Interviewer: The target is a DUF3558 domain-containing protein from Bosea, possibly just one domain: MRKLMLPVLATILLAASSGRLAAQGADNPTCKLFTQNEAAAYVGASVGNAESGLLPGSSACSWSGEGADNKMSISVFPAGNALQLKNWGFESWEGFRSLPNIGAKAYVARTPVMEIMGKKMGGEWQSGAIVGNDYVAVGLKGPKANADAAVALLKEAIKRRQ

The starting nanobody, numbered sequentially: QVQLVESGGGLVQPGGSLRLSCAASGSISSLAAIGWYRQAPGEQRESVASMVFPFLIYYADSVKGRFTISRDNAKNTVALQMNSLKPEDTAVYYCHAKVFRGGRIKDYWGQGTQVTVSS

Predicted structure:
């Protein structure tokens, strides 16, 4: 039962997750916004196939290369959640800039490096904005990642979602 | 300085529910993550649920599907809804925040609130 041990506790959850993993971006509208080749161009290095994120109430997609250093991500959340982010204070993050011409609460900054539940995260250029009823956020890590590249990715993501 | 104040702990029967709340105040202008840890007597403190800016949510495997972390409307509070409670969930629950300041992450802890799941 070692093969079946994989699905015993996680089979019901993995079956739901496996269905989403088997669909790995094919049916996720956020994953349809960009191709693997386009993601590689933004990152400046090879990346794998689109992968759907595990985000409650949201649509997320990422393209990752080998190791932790090459990644493009796009996340779309209900704007109400973004409007309740007072005092999350990302204005102190590295390279923070407000981007009023892109949308409400629009910004770019480099996220802090931290560890959550044993996973290292952060150290990426993140840009986000409220667009209609949605909050759109993008992240870039890799040889071509910088503030301007993240902003360009955000603008293109917003454009393609229209 | 960041201050974290938990509330909502108590005694509940197995299968019951509790809702914890954490109010964050003070110098929280660079909050990078906020969430819940727990510690049972004689055990190491373990992460239960975390909300990471802007909307990433992580749960320990032992609580997935039973616990829900959320932000309370119009407040600087984070809540943990705990359903289908088991005796194994008995612990002191701590609110925890990661704040990015001065180029580094600083960790802040609340005083803790006791949750006891017992017949």
């Amino acid at each position: 039962m070692r093969k079946l041990m994989l699905p015993v506790l996680a089979t019901i959850l993995l079956a739901a997750s496996s269905g989403r993993l088997a669909a790995q971006g094919a049916d996720n509208p956020t994953c349809k916004l960009f191709t693997q080749n386009e993601a590689a161009a933004y990152v400046g290095a090879s990346v794998g196939n689109a992968e759907s994120g595990l985000l409650p109430g949201s649509s997320a997609c990422s393209w990752s290369g080998e190791g932790a250093d090459n990644k493009m991500s796009i996340s779309v959340f209900p704007a109400g959640n973004a409007l309740q982010l007072k005092n999350w204070g990302f204005e102190s993050w590295e390279g923070f800039r407000s981007l009023p011409n892109i949308g409400a609460k629009a910004y770019v900054a480099r996220t802090p490096v931290m560890e959550i539940m044993g996973k290292k995260m952060g150290g990426e250029w993140q840009s986000g904005a409220i667009v209609g009823n949605d909050y759109v956020a993008v992240g870039l890590k890799g040889p071509k990642a910088n503030a301007d590249a993240a902003v360009a990715l955000l603008k293109e993501a917003i454009k393609r979602r229209q | 300085q960041v201050q974290l104040v938990e509330s909502g702990g108590g005694l509940v029967q197995p299968g019951g529910s509790l809702r914890l709340s954490c109010a964050a105040s003070g110098s929280i202008s660079s909050l990078a993550a906020i969430g819940w840890y727990r510690q049972a007597p004689g055990e190491q403190r373990e992460s239960v649920a975390s909300m990471v800016f802007p909307f990433l949510i992580y749960y320990a495997d032992s609580v997935k599907g039973r616990f829900t972390i959320s932000r309370d409307n119009a407040k600087n509070t984070v809540a943990l809804q705990m359903n289908s409670l088991k005796p194994e969930d008995t612990a002191v629950y701590y609110c925890h925040a990661k704040v990015f300041r001065g180029g580094r992450i600083k960790d802040y802890w609340g005083q803790g609130t006791q949750v006891t799941v017992s017949s």

Designer: Every structure and outcome here is a model's prediction, not a laboratory measurement.

Interviewer: What do I34Y, F53N and F55L do to the nanobody?

Designer: Ile34 grazes target Trp88, Phe53 meets Trp88, Phe90 and Trp93, and Phe55 meets Phe77 and Tyr135. Computed binding goes down. Asn53 hydrogen-bonds to target Gln126, but losing two rings against aromatic partners probably costs more.

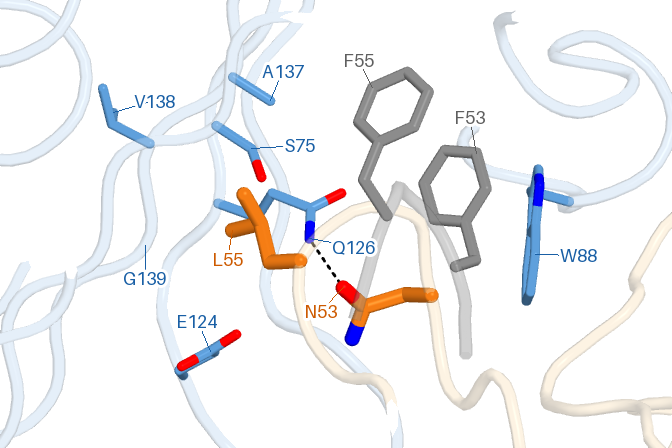
F53N and F55L, overlaid near target Trp88 and Gln126, with old side chains gray, new ones orange and target residues blue. Each close-up shows one of several predicted models, with close polar atoms joined by dashes; a bond that most other predictions lack is treated as absent in the text.

Interviewer: What about I28S, A32K and F55I?

Designer: Ile28 touches target Asn87, Ala32 touches Met114, and Phe55 touches Phe77 and Tyr135. The variant is a far poorer predicted binder. No reliable pose emerges, so contacts cannot explain it.

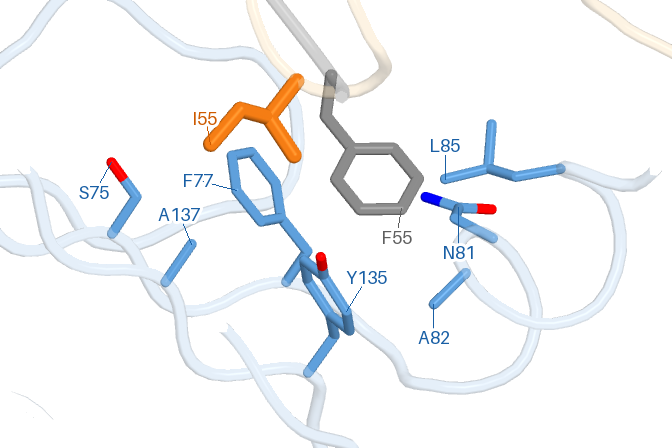
F55I, overlaid on the earlier pose near target Phe77 and Tyr135.

Interviewer: And L31I, L56E and F100L?

Designer: Leu31 rests on target Trp88 and Phe100 on Trp93 and Pro112, while Leu56 has no lasting partner. Computed binding is about unchanged, and the parent sequence stays. Glu56 forms a salt bridge with target Lys71, perhaps offset by repulsion from Glu124.

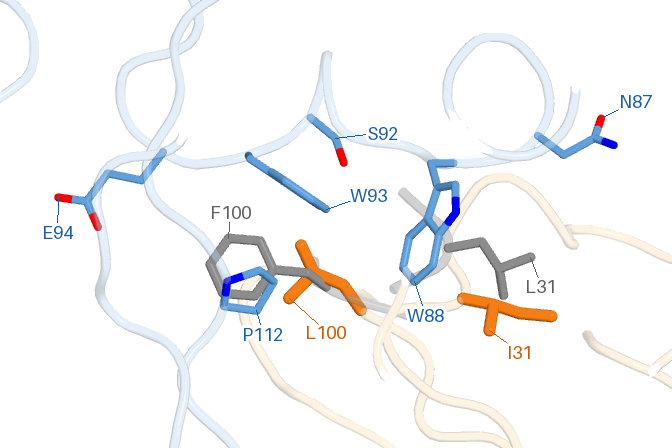
L31I and F100L near target Trp88, Trp93 and Pro112.

Interviewer: How do I28Q, Y58M and Y59W fare?

Designer: Ile28 touches target Asn87. In CDR2, Tyr58 lies against target Ile116, Met117 and Met121, and Tyr59 brushes Met117. The variant is computed to be favorable and becomes the parent sequence. Met58 keeps those partners and adds Lys119, suggesting that a flexible chain suits this greasy patch.

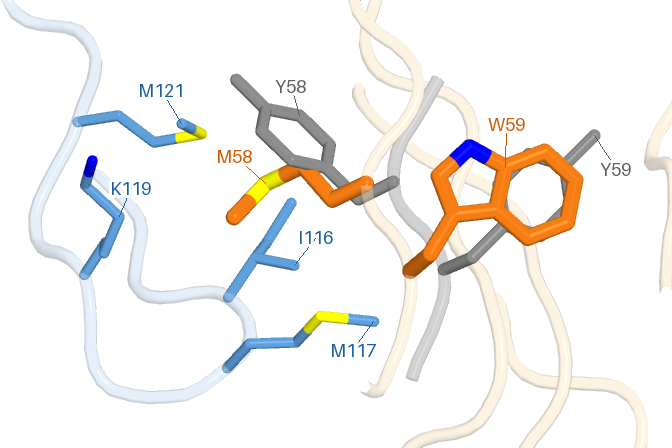
Y58M and Y59W near target Ile116, Met117, Lys119 and Met121.

Interviewer: Then A32L, L56D and R104K?

Designer: Ala32 touches target Met114, Leu56 now touches Met121, and Arg104 has no regular contact. Computed binding goes up, and all three carry forward. Leu32 reaches target Trp93 and Pro112 too, while Asp56 pairs with Lys71. The pose shifts, with nanobody Pro54's backbone hydrogen-bonding to target Ser75. Added packing and charge pairing may both help.

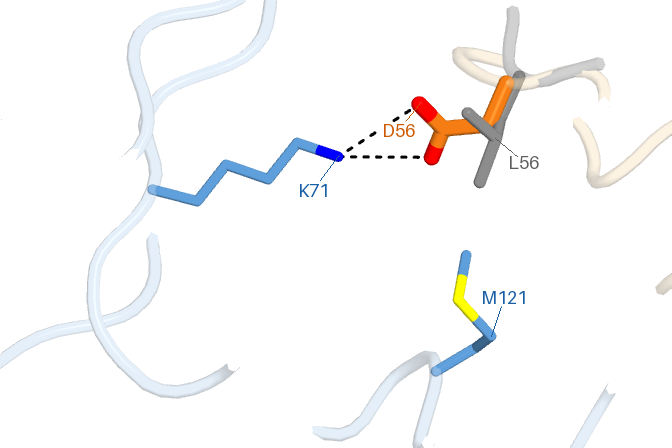
L56D, overlaid near target Lys71 and Met121.

Interviewer: What of S30N, L32F and F100Q?

Designer: Ser30 hydrogen-bonds to the backbone of target Asn87 and Trp88. Leu32 and Phe100 share Trp93 and Pro112. The prediction scores below the parent sequence. Asn30 loses those bonds, and Gln100 trades packing for hydrogen bonds to target Ser92 and Trp93, apparently a poor exchange.

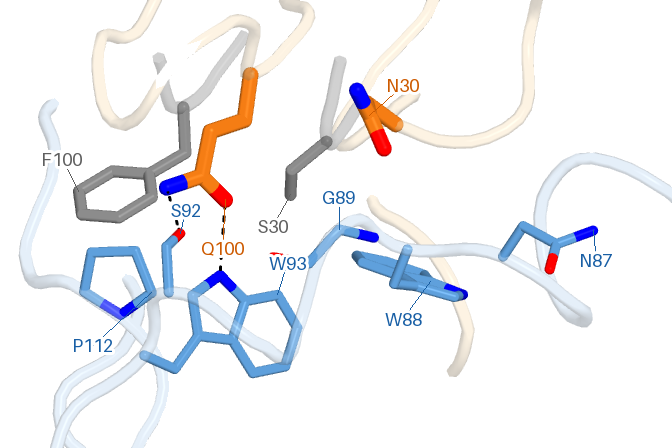
S30N and F100Q near target Asn87, Ser92 and Trp93.

Interviewer: Suppose we make S27R, L31F and D56E?

Designer: Ser27 has no stable partner, Leu31 skims target Asn87 and Trp88, and Asp56 pairs with Lys71. This is computed to be unfavorable. The salt bridge survives, but nanobody Phe55 loses target Ile74 and Glu124. The longer acid may displace the loop.

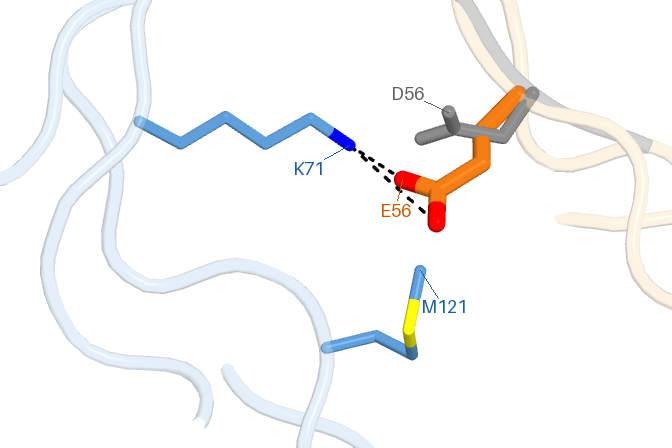
D56E near target Lys71 and Met121.

Interviewer: And F55L with F100G?

Designer: Phe55 now lies across target strands, contacting Ser73 through Ser75, Glu124 and Ala137 through Gly139. Phe100 covers target Ser92, Trp93 and Pro112. Computed binding goes down sharply. Leu55 moves toward target Ala60 and Phe77, and Gly100 holds nothing, so two anchors are probably compromised.

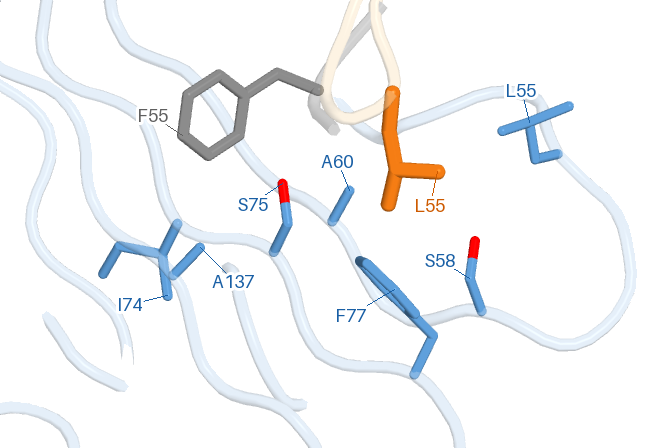
F55L near target Ala60, Ser75 and Phe77.

Interviewer: What happens with I57L, M58Y and I105V?

Designer: Ile57 touches target Leu54 and Leu55, Met58 occupies the Met117 patch, and Ile105 meets Pro112 and Met114. The result is a poorer predicted binder. Tyr58 loses target Lys119, the shorter Val105 loses Pro112, and the bond to Ser75 disappears, suggesting a looser fit.

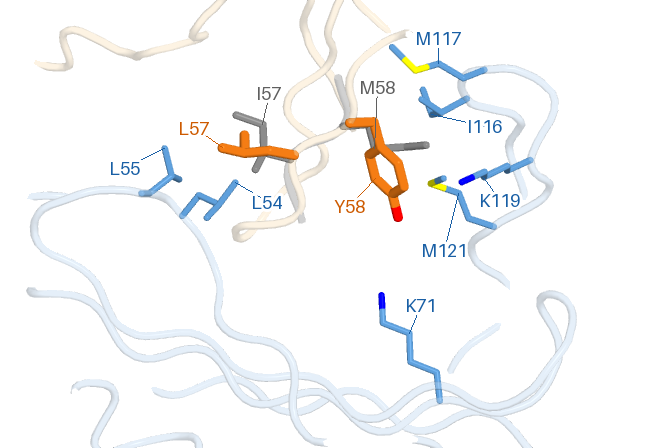
I57L and M58Y near target Leu54, Leu55 and Met117.

Interviewer: How about W59Y and F100W?

Designer: Trp59 only grazes target Leu54 and Met117, while CDR3's Phe100 covers Ser92, Trp93 and Pro112. The prediction scores above the parent sequence and replaces it. Trp100 still packs against target Trp93 and Pro112 and adds hydrogen bonds to Ser92 and Gly89's backbone. Tryptophan offers both a broad ring and a hydrogen-bond donor, which likely suits this partly polar site.

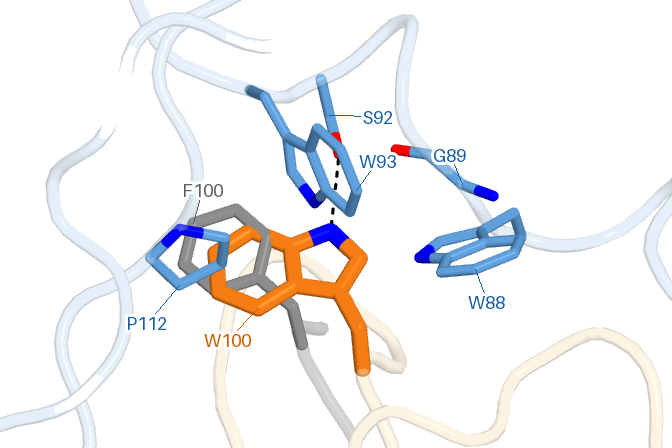
F100W near target Gly89, Ser92, Trp93 and Pro112.

Interviewer: And S27G, F55V and I57D?

Designer: Ser27 lacks a partner, Phe55 spans the target strands, and Ile57 meets target Leu54 and Leu55. Computed binding goes down. Val55 reaches only target Ala60, Ser62 and Ser73, and Asp57 scarcely touches Leu54. Lost hydrophobic coverage is the likely cause.

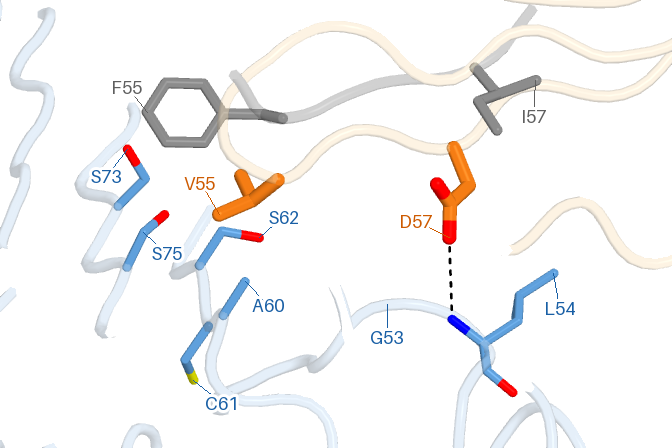
F55V and I57D near target Leu54, Ala60 and Ser73.

Interviewer: What do L32Y and F55M bring?

Designer: Leu32 now touches just target Met114, and Phe55 covers the strands. The pair is computed to be strongly unfavorable. Tyr32 gains target Trp93 and Ile116, but Met55 leaves Ala137 through Gly139, and the Ser75 bond goes. Methionine seems unable to replace the flat ring.

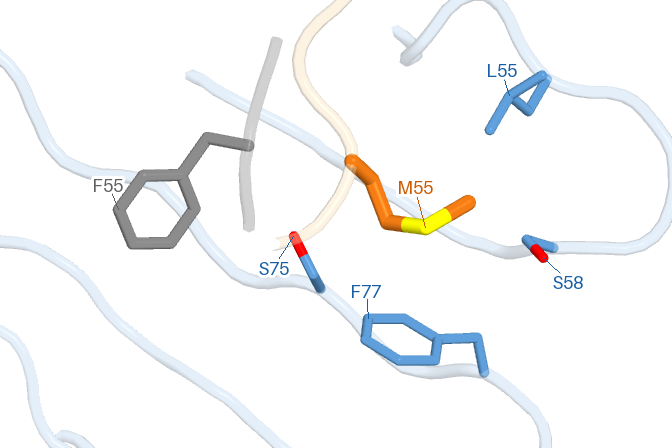
F55M, overlaid near target Leu55, Ser75 and Phe77.

Interviewer: Then S29Q with M58W?

Designer: Ser29 brushes target Gln84 and Asn87, and Met58 contacts Ile116, Met117, Lys119 and Met121. This is a poorer predicted binder. Trp58 retains only the two methionines, perhaps because a rigid ring cannot follow that surface.

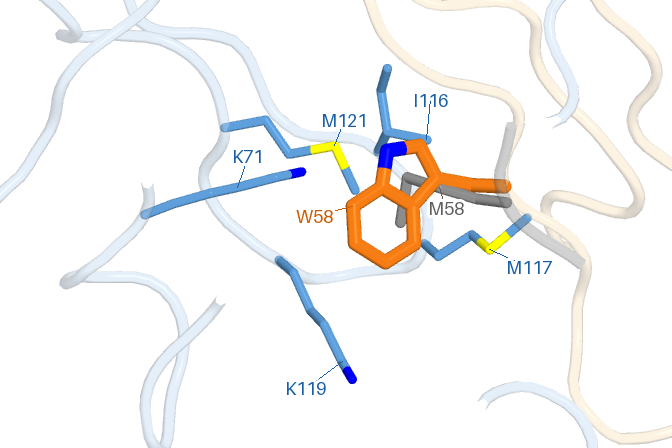
M58W near target Ile116, Met117, Lys119 and Met121.

Interviewer: What about L32I, M51Y and D56A?

Designer: Leu32 meets target Met114, Met51 rests on Leu55 and Pro56, and Asp56 pairs with Lys71. The prediction scores far below the parent sequence. Tyr51 finds no lasting partner and Ala56 cannot form a salt bridge; either loss could matter.

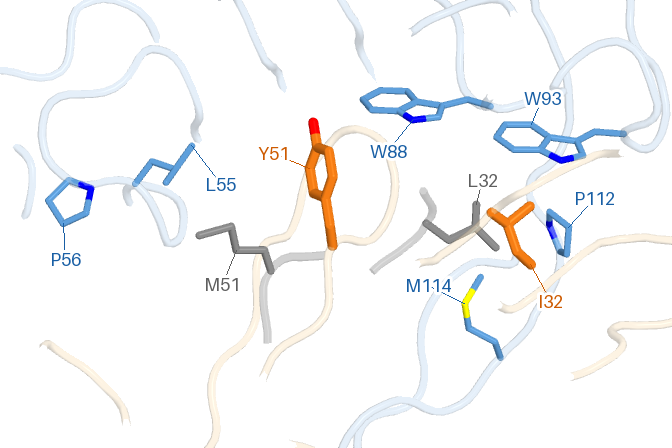
L32I and M51Y near target Leu55, Pro56 and Met114.

Interviewer: And P54N with D56G?

Designer: Pro54 bonds to target Ser75 and nestles against Phe77, Trp88, Gln126 and Ala137, while Asp56 holds Lys71. Computed binding goes down steeply. Asn54 hydrogen-bonds to target Glu124 instead, and Gly56 loses contact. Exchanging proline and adding glycine probably also loosens CDR2.

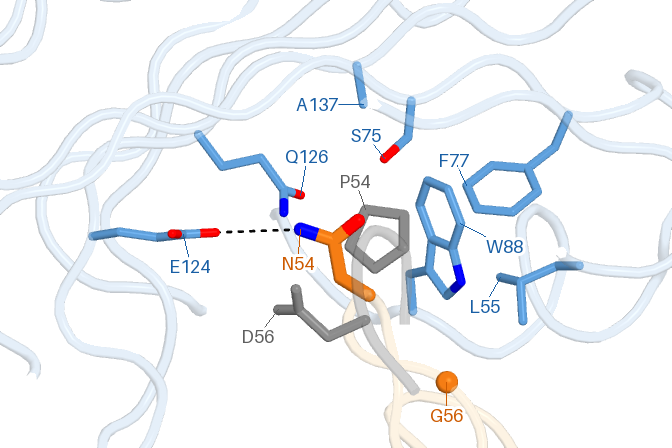
P54N and D56G near target Ser75, Trp88 and Glu124.

Interviewer: How do L32Y, S50Y and P54L compare?

Designer: Leu32 touches target Met114, Ser50 skims Ile116 and Met117, and Pro54 sits between Phe77 and Trp88. They make a much poorer predicted binder. Both tyrosines add contacts, but Leu54 keeps only target Trp88 and Gln126, hinting that proline's fit matters more.

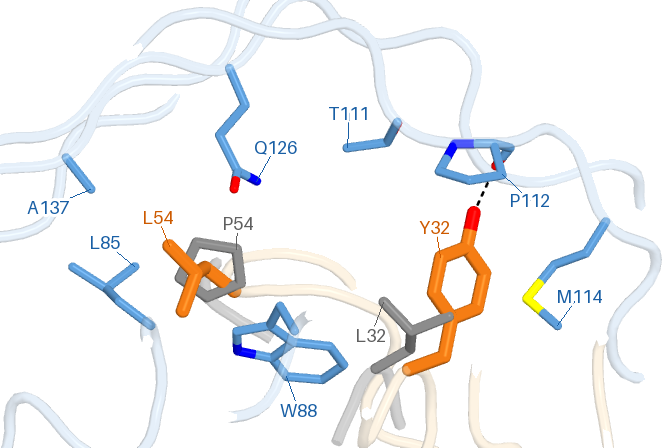
L32Y and P54L near target Trp88, Pro112 and Gln126.

Interviewer: What of D56E, M58Y and W100L?

Designer: Asp56 holds target Lys71 and Met121, Met58 fills the neighboring patch, and Trp100 bonds to Gly89 and Ser92. The set is computed to be very unfavorable. Glu56 keeps the salt bridge, but Tyr58 loses target Ile116 and Lys119, and Leu100 retains only Pro112. These losses plausibly add up.

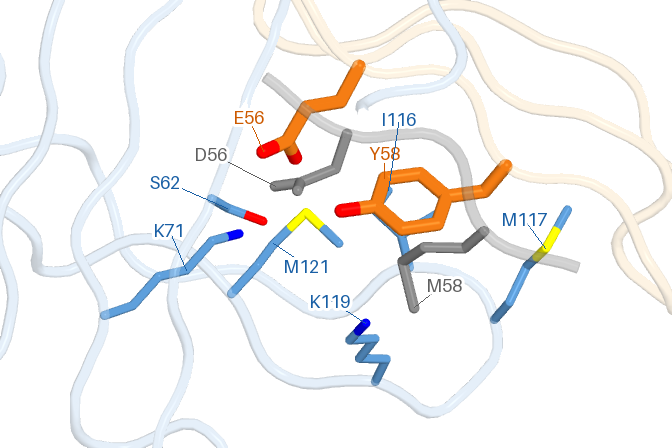
D56E and M58Y near target Lys71, Met117 and Met121.

Interviewer: And F55G, W100F and I105V?

Designer: Phe55 covers the target strands, Trp100 spans target Gly89 to Pro112, and Ile105 meets Pro112 and Met114. Computed binding goes down a long way. Gly55 loses contact, Phe100 lacks tryptophan's hydrogen bonds, and Val105 misses Pro112. All three probably weaken the interface.

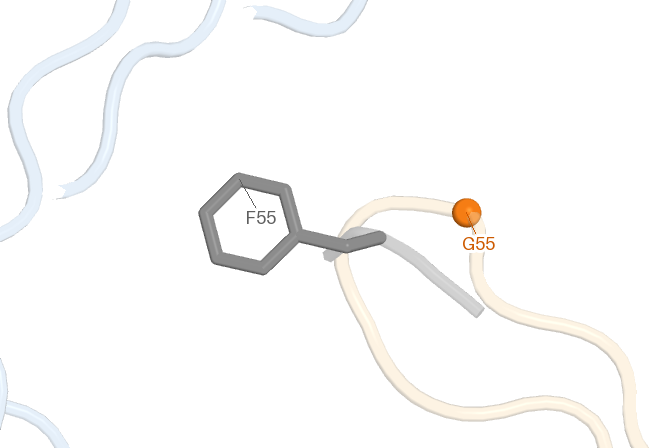
F55G, with the old binder laid onto the new pose.

Interviewer: Which design comes out best overall?

Designer: The one carrying I28Q, A32L, L56D, Y58M, F100W and R104K, with Tyr59 restored. It is a far better predicted binder than the start, with a confidently modelled interface: QVQLVESGGGLVQPGGSLRLSCAASGSQSSLLAIGWYRQAPGEQRESVASMVFPFDIMYADSVKGRFTISRDNAKNTVALQMNSLKPEDTAVYYCHAKVWRGGKIKDYWGQGTQVTVSS

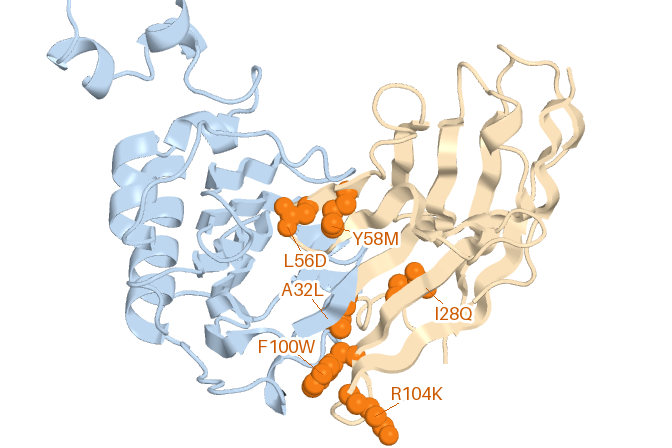
The final complex, target pale blue and binder pale orange, with side chains that differ from the start as orange spheres.

Interviewer: What does this target want from a binder?

Designer: The predictions favor a closely fitted CDR2: Pro54 beside target Ser75 and Trp88, aromatic Phe55 across the strands, and short, acidic Asp56 facing Lys71. Around them, they favor hydrophobic Met51 and Ile57 against target Leu55, and flexible Met58 on the Ile116 to Met121 patch. Elsewhere, they favor Trp100 packing on target Trp93 while hydrogen-bonding to Gly89 and Ser92, with Leu32 and Ile105 against Met114.

They argue against losing the ring at nanobody position 55, replacing Pro54, lengthening or neutralizing Asp56, putting aromatics at 32 or 58, and shrinking position 100. Because the replacements always come in groups, each individual preference remains an inference.